# Tuning a minibinder against a Paenibacillus rhodanese domain-containing protein

The target is a rhodanese domain-containing protein from Paenibacillus, possibly one domain of it: MKYIVPLLMLLALVTGCSGGSDEGSPEASEFLASKGYTVVSHKGGVVRYVLNGRLLASMPYMKDWALQEVDPTPYVGQTVEIERYVVTGHPLGAGEINVSVFLSGGKPIGGISFPPGESSEEASRSLDGRTLEEVTGKPMEAWQAEWLAKYGG

The starting minibinder is: MSELEREALKLYKEYRKKLKEAEKNGKGSVTVELDDSGVSDEDFEEINFVQRIFLYYFNATDDDAFLEDLQ

Predicted structure:
């Protein structure tokens, strides 16, 4: 237990006085723009993880990948990056909306969004703002059983 | 607050402090690596709980007042 937090925490600071706090992957910003969203800001952090079967059977990875409507299998063993943005012009509302873009190999592969005023992980939606039931056409219990049968190894 | 919730928020607080420092100094991005490759199945449930809470805050909050309350 004592060593879990140090193993989870890596900090990488890129040197340079000109690396702006509003920089992110140009590919991610272009991806969001291609969906019709206007990027207001990039929140200057990146999360990295390597996808595996154990994560696919665990929250939030299970829900977040199901929201993408893609087979996660090609991404198993790959590094996935999460970049966080604030956008406007989003289906969830007239104001600023928190979205995250998922990238593999520098390429956007999907994302999630959060309704304004929600404060739980259960609030995550597909990038375009749909609930898991809307994306899958199934209530959680049925969807989760099918997911775990396919991917819960 | 449970011990694991406290650990997750401590990690998020540390990330936010480093992010604020990087932004102040005009330096690049801050990266957090969530690595479970060396984690036994025995320990994974606790690590995943920390990941889950951290990822929620990473994706959904900018509340600096929240971070000050955790001091």
């Amino acid at each position: 237990m004592k060593y879990i937090v140090p193993l989870l925490m890596l900090l990488a600071l890129v040197t340079g006085c000109s690396g702006g706090s509003d920089e992110g992957s140009p590919e991610a910003s272009e991806f969001l723009a291609s969906k019709g969203y206007t990027v207001v800001s990039h929140k200057g952090g990146v999360v990295r993880y390597v996808l595996n079967g154990r994560l696919l059977a665990s929250m939030p990875y299970m829900k977040d990948w199901a929201l993408q409507e893609v087979d996660p299998t090609p991404y198993v063993g790959q590094t996935v990056e999460i970049e966080r943005y604030v956008v406007t012009g989003h289906p969830l509302g007239a104001g600023e909306i928190n979205v995250s873009v998922f990238l593999s190999g520098g390429k956007p592969i999907g994302g999630i969004s959060f309704p304004p005023g929600e404060s739980s992980e259960e609030a995550s939606r597909s990038l375009d703002g749909r609930t898991l039931e809307e994306v899958t056409g199934k209530p959680m219990e049925a969807w989760q059983a099918e997911w775990l049968a396919k991917y819960g190894g | 607050m449970s011990e694991l919730e406290r650990e997750a928020l401590k990690l998020y607080k540390e990330y936010r402090k480093k992010l604020k420092e990087a932004e102040k100094n005009g330096k690049g991005s801050v990266t957090v690596e969530l690595d479970d490759s060396g984690v036994s199945d025995e320990d994974f449930e606790e690590i995943n709980f920390v990941q889950r809470i951290f990822l929620y805050y990473f994706n959904a909050t900018d509340d600096d007042a929240f971070l000050e309350d955790l001091q």

Every structure and outcome here is a computed prediction, and no binding has been measured.

1. With the starting binder as the reference, what follows from E to M at position 14, K to W at position 18, E to N at position 23 and V to N at position 30? The modelled interface deteriorates. Both asparagines hydrogen-bond to target D22, but position 30 loses its backbone bond to target G44, and position 18 leaves target L11. The new polar contacts apparently cannot make up for the losses.

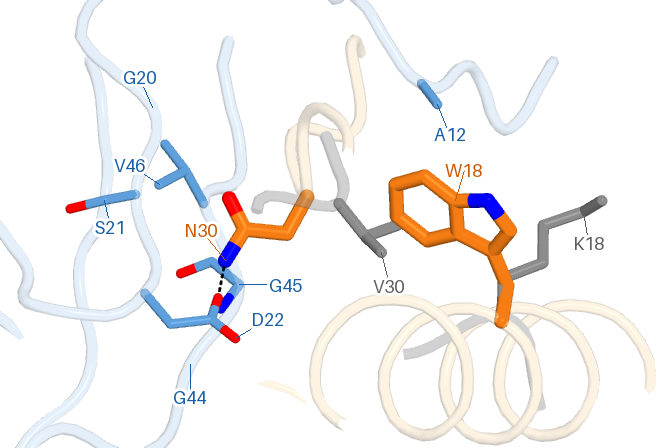
V to N at position 30 and K to W at position 18 (old side chains gray, new orange), with target D22, G44 and V46 in blue. Throughout, dashed lines are the polar contacts of just the one model drawn; the text goes by what most predictions agree on, which may be fewer bonds.

2. What about D to L at position 41, R to F at position 52 and Y to Q at position 57? This design comes out far behind in the prediction, with no reliable placement on the target. In the reference, binder D41 and R52 form salt bridges with target R54 and E121, respectively. Hydrophobic replacements cannot do so, though neither loss is isolated as the cause.

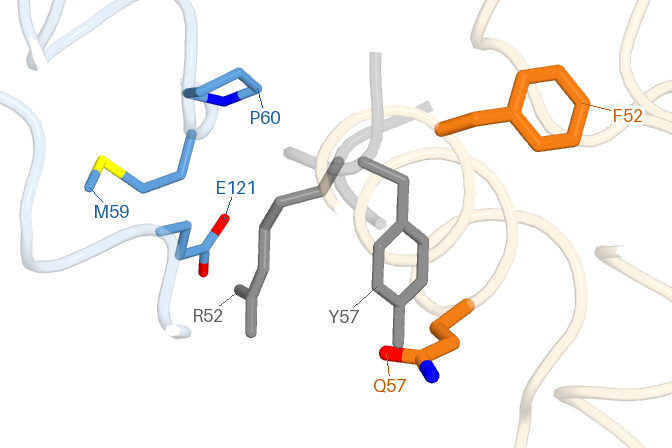
R to F at position 52 and Y to Q at position 57, overlaid on the reference pose beside target M59, P60 and E121.

3. How does the binder fare with L to V at position 11, F to H at position 44, Q to S at position 51 and R to K at position 52? The modelled interface deteriorates sharply. Position 11 leaves target M9, position 44 loses target L55 and S58, and position 51 stops hydrogen-bonding to target Y61. The lysine preserves the salt bridge to target E121, so reduced packing is a likelier cause than charge.

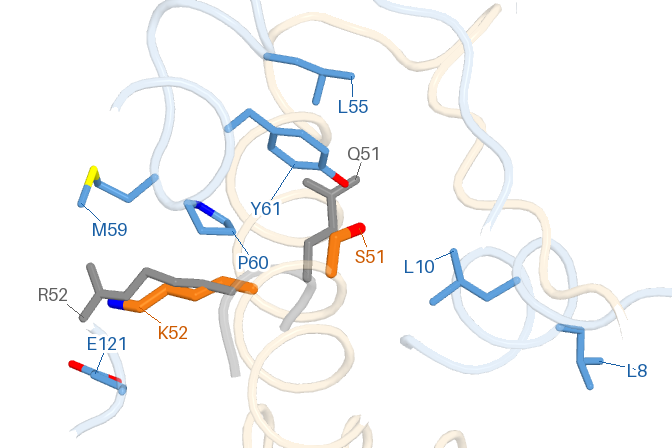
R to K at position 52 and Q to S at position 51, near target P60, Y61 and E121.

4. What happens with S to W at position 29, L to K at position 55 and F to Y at position 58? The design falls far behind in the prediction, and its pose is uncertain. In the reference, binder L55 rests against target V47, P60 and Y61, while binder F58 contacts target V47 and I82, among others. This largely hydrophobic patch probably suits a charge or hydroxyl poorly.

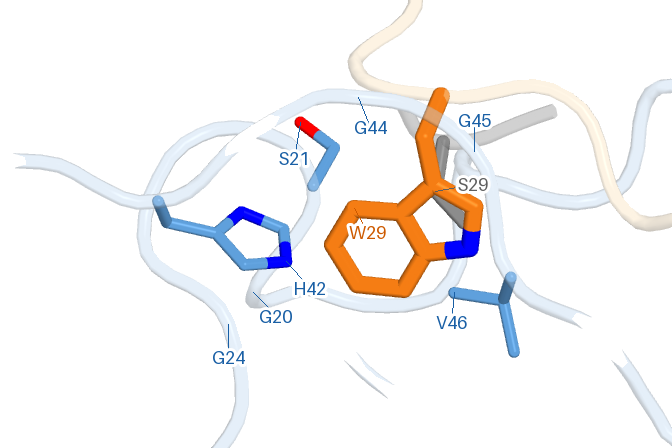
S to W at position 29, with target G44, G45 and V46.

5. What is the effect of E to Q at position 23, L to K at position 34, V to S at position 39 and A to S at position 60? The modelled interface deteriorates greatly, leaving no dependable pose. Binder L34 had covered target V47 and paired its backbone with target R48. Burying a lysine there is a plausible cause.

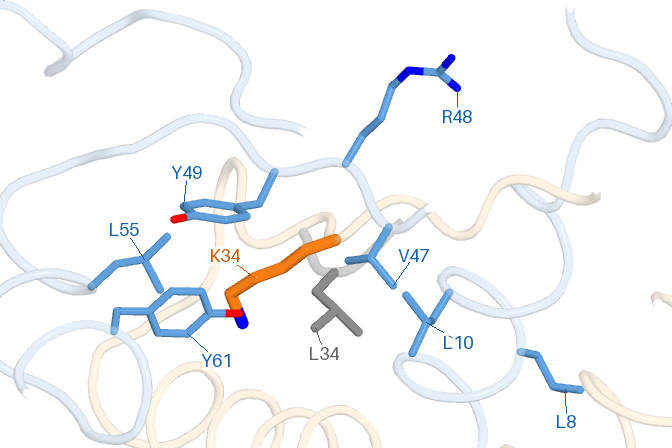
L to K at position 34, beside target V47, R48 and Y49.

6. Where do D to Q at position 36, N to E at position 48, T to S at position 61 and D to R at position 62 lead? The design comes out behind in the prediction. Position 36 gives up its bonds to target N52 and R54, and position 62 its salt bridges to target K43 and R84. These basic patches seem to prefer acidic partners.

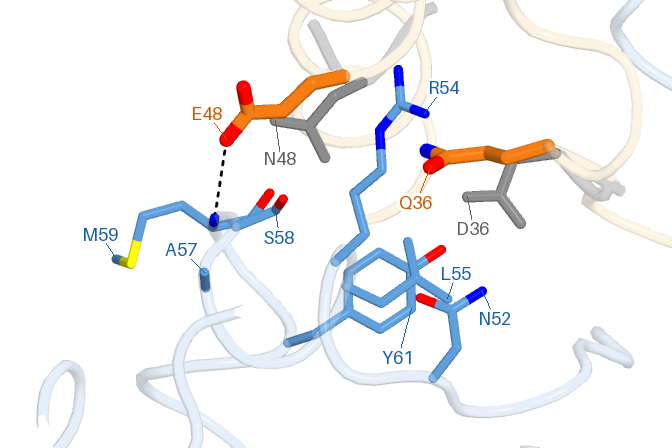
D to Q at position 36 and N to E at position 48, near target N52, R54 and M59.

7. What comes of S to F at position 29, T to D at position 31 and L to F at position 55? The modelled interface deteriorates severely. Binder D31 gains a salt bridge to target R48 and binder F55 reaches target I82, but neighbouring helix residues lose contacts with target G45 and P60 and a hydrogen bond to target S119. The larger ring may disturb how the helix sits.

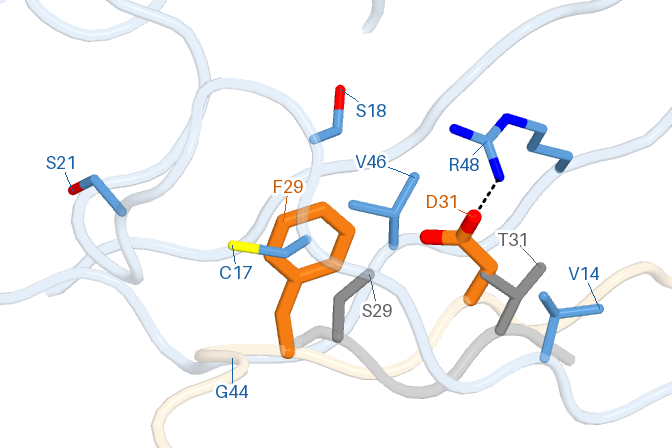
S to F at position 29 and T to D at position 31, with target V14, V46 and R48.

8. How about V to I at position 32, F to M at position 44, L to N at position 55 and F to L at position 58? In the prediction, this comes out far behind. Binder I32 picks up target V47, but positions 55 and 58 surrender most of their packing, and binder M44 retains only target R54. The hydrophobic centre of the interface is probably left underfilled.

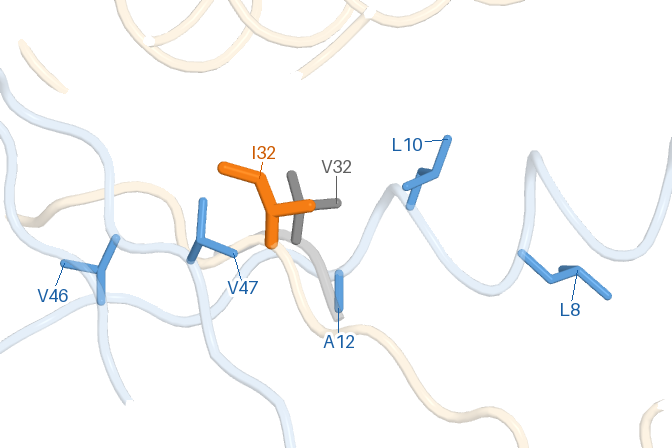
V to I at position 32, near target L10, V46 and V47.

9. What do L to Y at position 11, K to L at position 18, E to M at position 23 and N to D at position 48 do? The modelled interface deteriorates. Position 11 trades target M9 for L8, position 18 leaves target L11, and position 48 loses its hydrogen bond to the backbone of target M59. Those losses may outweigh a new contact between binder M23 and target D22.

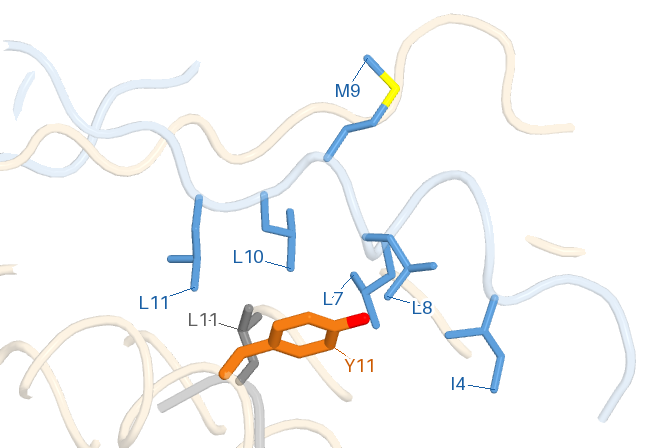
L to Y at position 11, alongside target L8, M9 and L10.

10. And E to D at position 14, Y to S at position 15 and T to L at position 61? The design lands behind the reference in the prediction. The small serine no longer reaches target G45, and position 61 loses its backbone bond to target R84. The binder also shifts, so these losses are hard to assign to individual mutations.

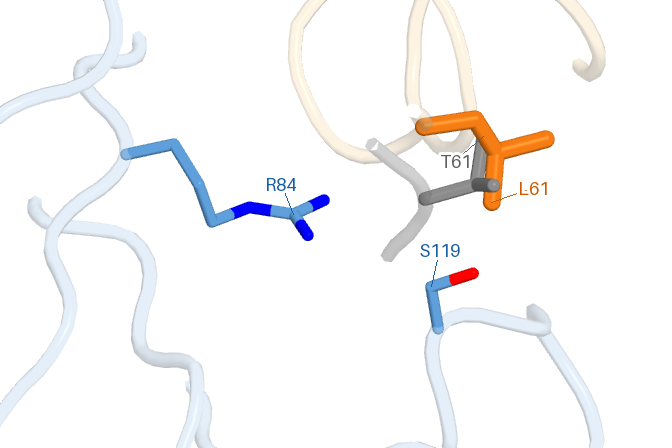
T to L at position 61, with target R84 and S119.

11. What results from D to T at position 36, E to Y at position 46, A to F at position 60 and D to T at position 62? The modelled interface deteriorates. The new rings add packing against target Y3, S119 and A123, but removing the aspartates costs salt bridges to target R54, K43 and R84. As in design 6, charge pairing appears to matter.

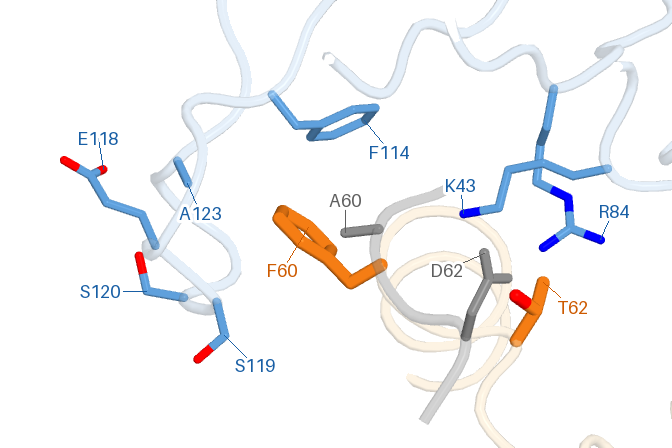
A to F at position 60 and D to T at position 62, near target K43, R84 and F114.

12. How do S to T at position 29, I to H at position 47, Y to F at position 56 and N to K at position 59 fare? The modelled interface improves, and this design becomes the reference. Binder K59 exchanges a hydrogen bond to target S100 for a salt bridge to target D64, while lying against target I112 and F114. Lysine's long hydrocarbon stem and charged tip plausibly suit this mixed surface. Binder F56 loses the bond to target S119 but gains target F114. Binder T29 settles against target G45 and V46, and binder H47 against target V5 and M9. No single mutation can take the credit.

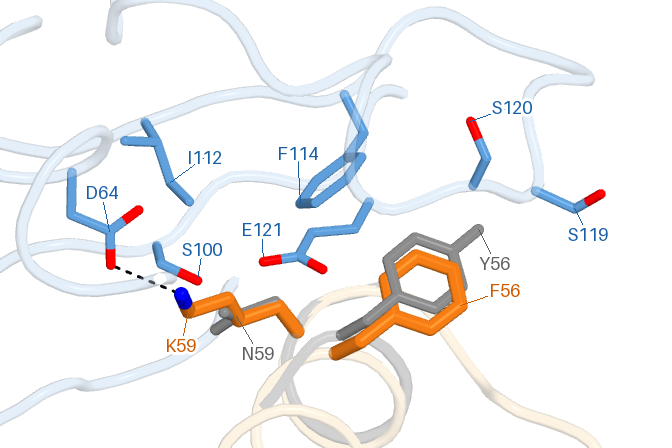
N to K at position 59 and Y to F at position 56, with target D64, I112 and F114.

13. From this reference, what follows from Y to L at position 15, T to I at position 29 and E to I at position 46? The design comes out far behind in the prediction. Positions 15 and 29 both lose target G45, and binder K59 loses its backbone bond to target R84. Together with design 10, this suggests that tyrosine's reach is useful at position 15.

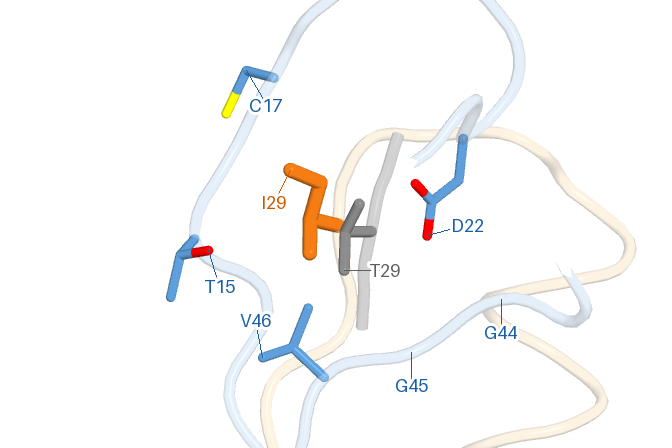
T to I at position 29, beside target G44, G45 and V46.

14. What about L to I at position 34, Q to A at position 51 and A to T at position 60? This design comes out ahead in the prediction and takes over as the reference. Binder I34 keeps its contacts with target V47 and R48 but drops target L10. Position 51 makes only glancing contact before and after. Binder T60 meets target F114 and bonds through its backbone to target R84, both of which the alanine only brushed in the previous reference. Firmer seating of this helix end may contribute, as may a new hydrogen bond from binder T29 to target G45.

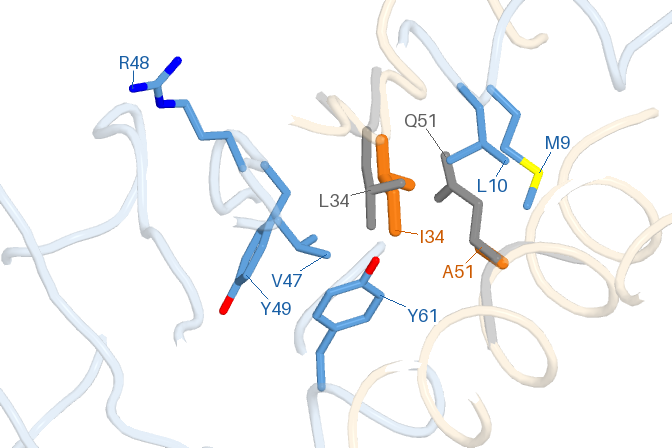
L to I at position 34 and Q to A at position 51, near target M9, V47 and R48.

15. What happens with E to K at position 46, R to S at position 52 and T to Y at position 61? The design comes out about level in the prediction, so the reference stays. Position 46 now rests on target Y3, and position 61 keeps its backbone bond to target R84. Position 52 loses its packing and its salt bridge to target E121, which suggests that they are dispensable here or compensated for.

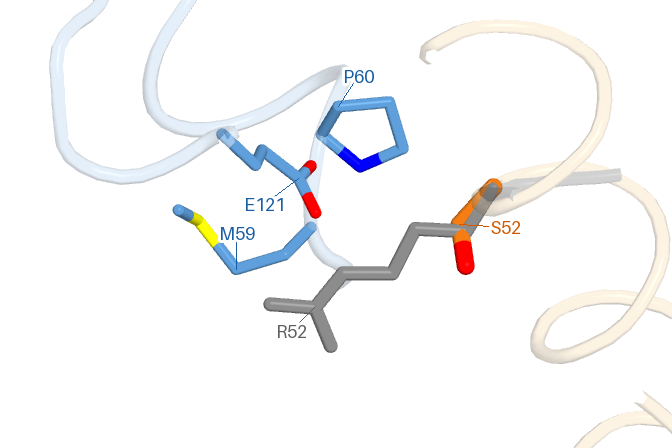
R to S at position 52, with target M59, P60 and E121.

16. What comes of L to I at position 9, S to G at position 40 and E to K at position 46? The modelled interface is essentially unchanged, and the reference is kept. These positions at most graze the target, which probably explains their tolerance.

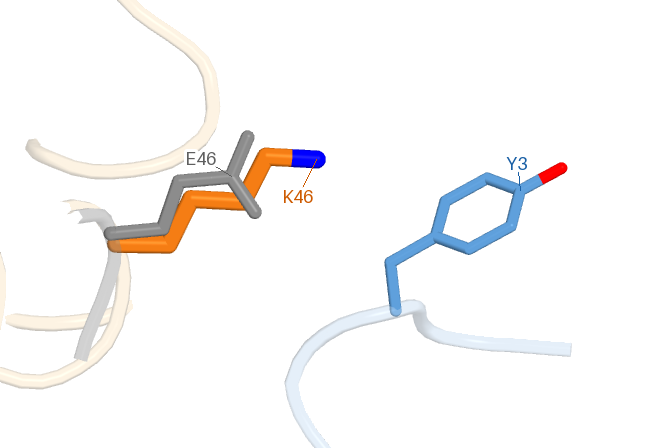
E to K at position 46, with target Y3.

The best design overall is design 14, which carries its own mutations and those of design 12: MSELEREALKLYKEYRKKLKEAEKNGKGTVTVEIDDSGVSDEDFEEHNFVARIFLFYFKTTDDDAFLEDLQ

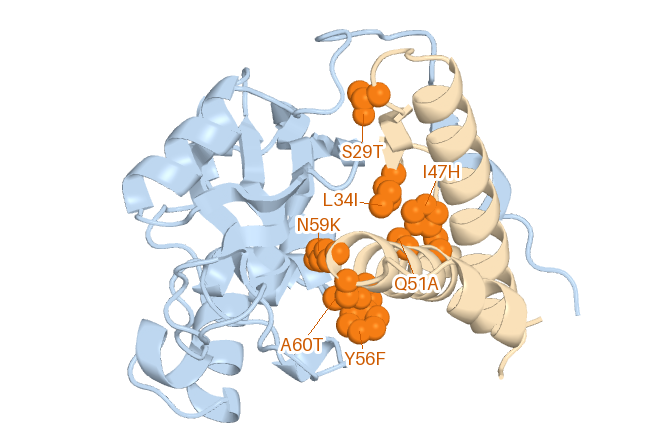
The whole final complex, with the target pale blue, the binder pale orange and side chains that differ from the start as orange spheres.

What does this target want from a binder? Because the mutations come in groups, each preference is an inference. The predictions favor a binder strand at positions 30 to 34 that pairs with the backbone of target V46 and R48, with leucine or isoleucine at position 34. They also favor a hydrophobic helix face: binder F44 against target R54, L55 and S58, and binder L55 and F58 over target V47 and its neighbours.

Around this centre, the predictions favor aspartates at binder positions 36, 41 and 62, facing target R54, K43 and R84, and tyrosine at 15 and threonine at 29 beside target G45. Binder F56, K59 and T60 gather around target F114, with the lysine reaching target D64. The changes to avoid are charges in the hydrophobic centre, substitutions at positions 44, 55 or 58, and trading the acidic anchors for extra contacts at the rim.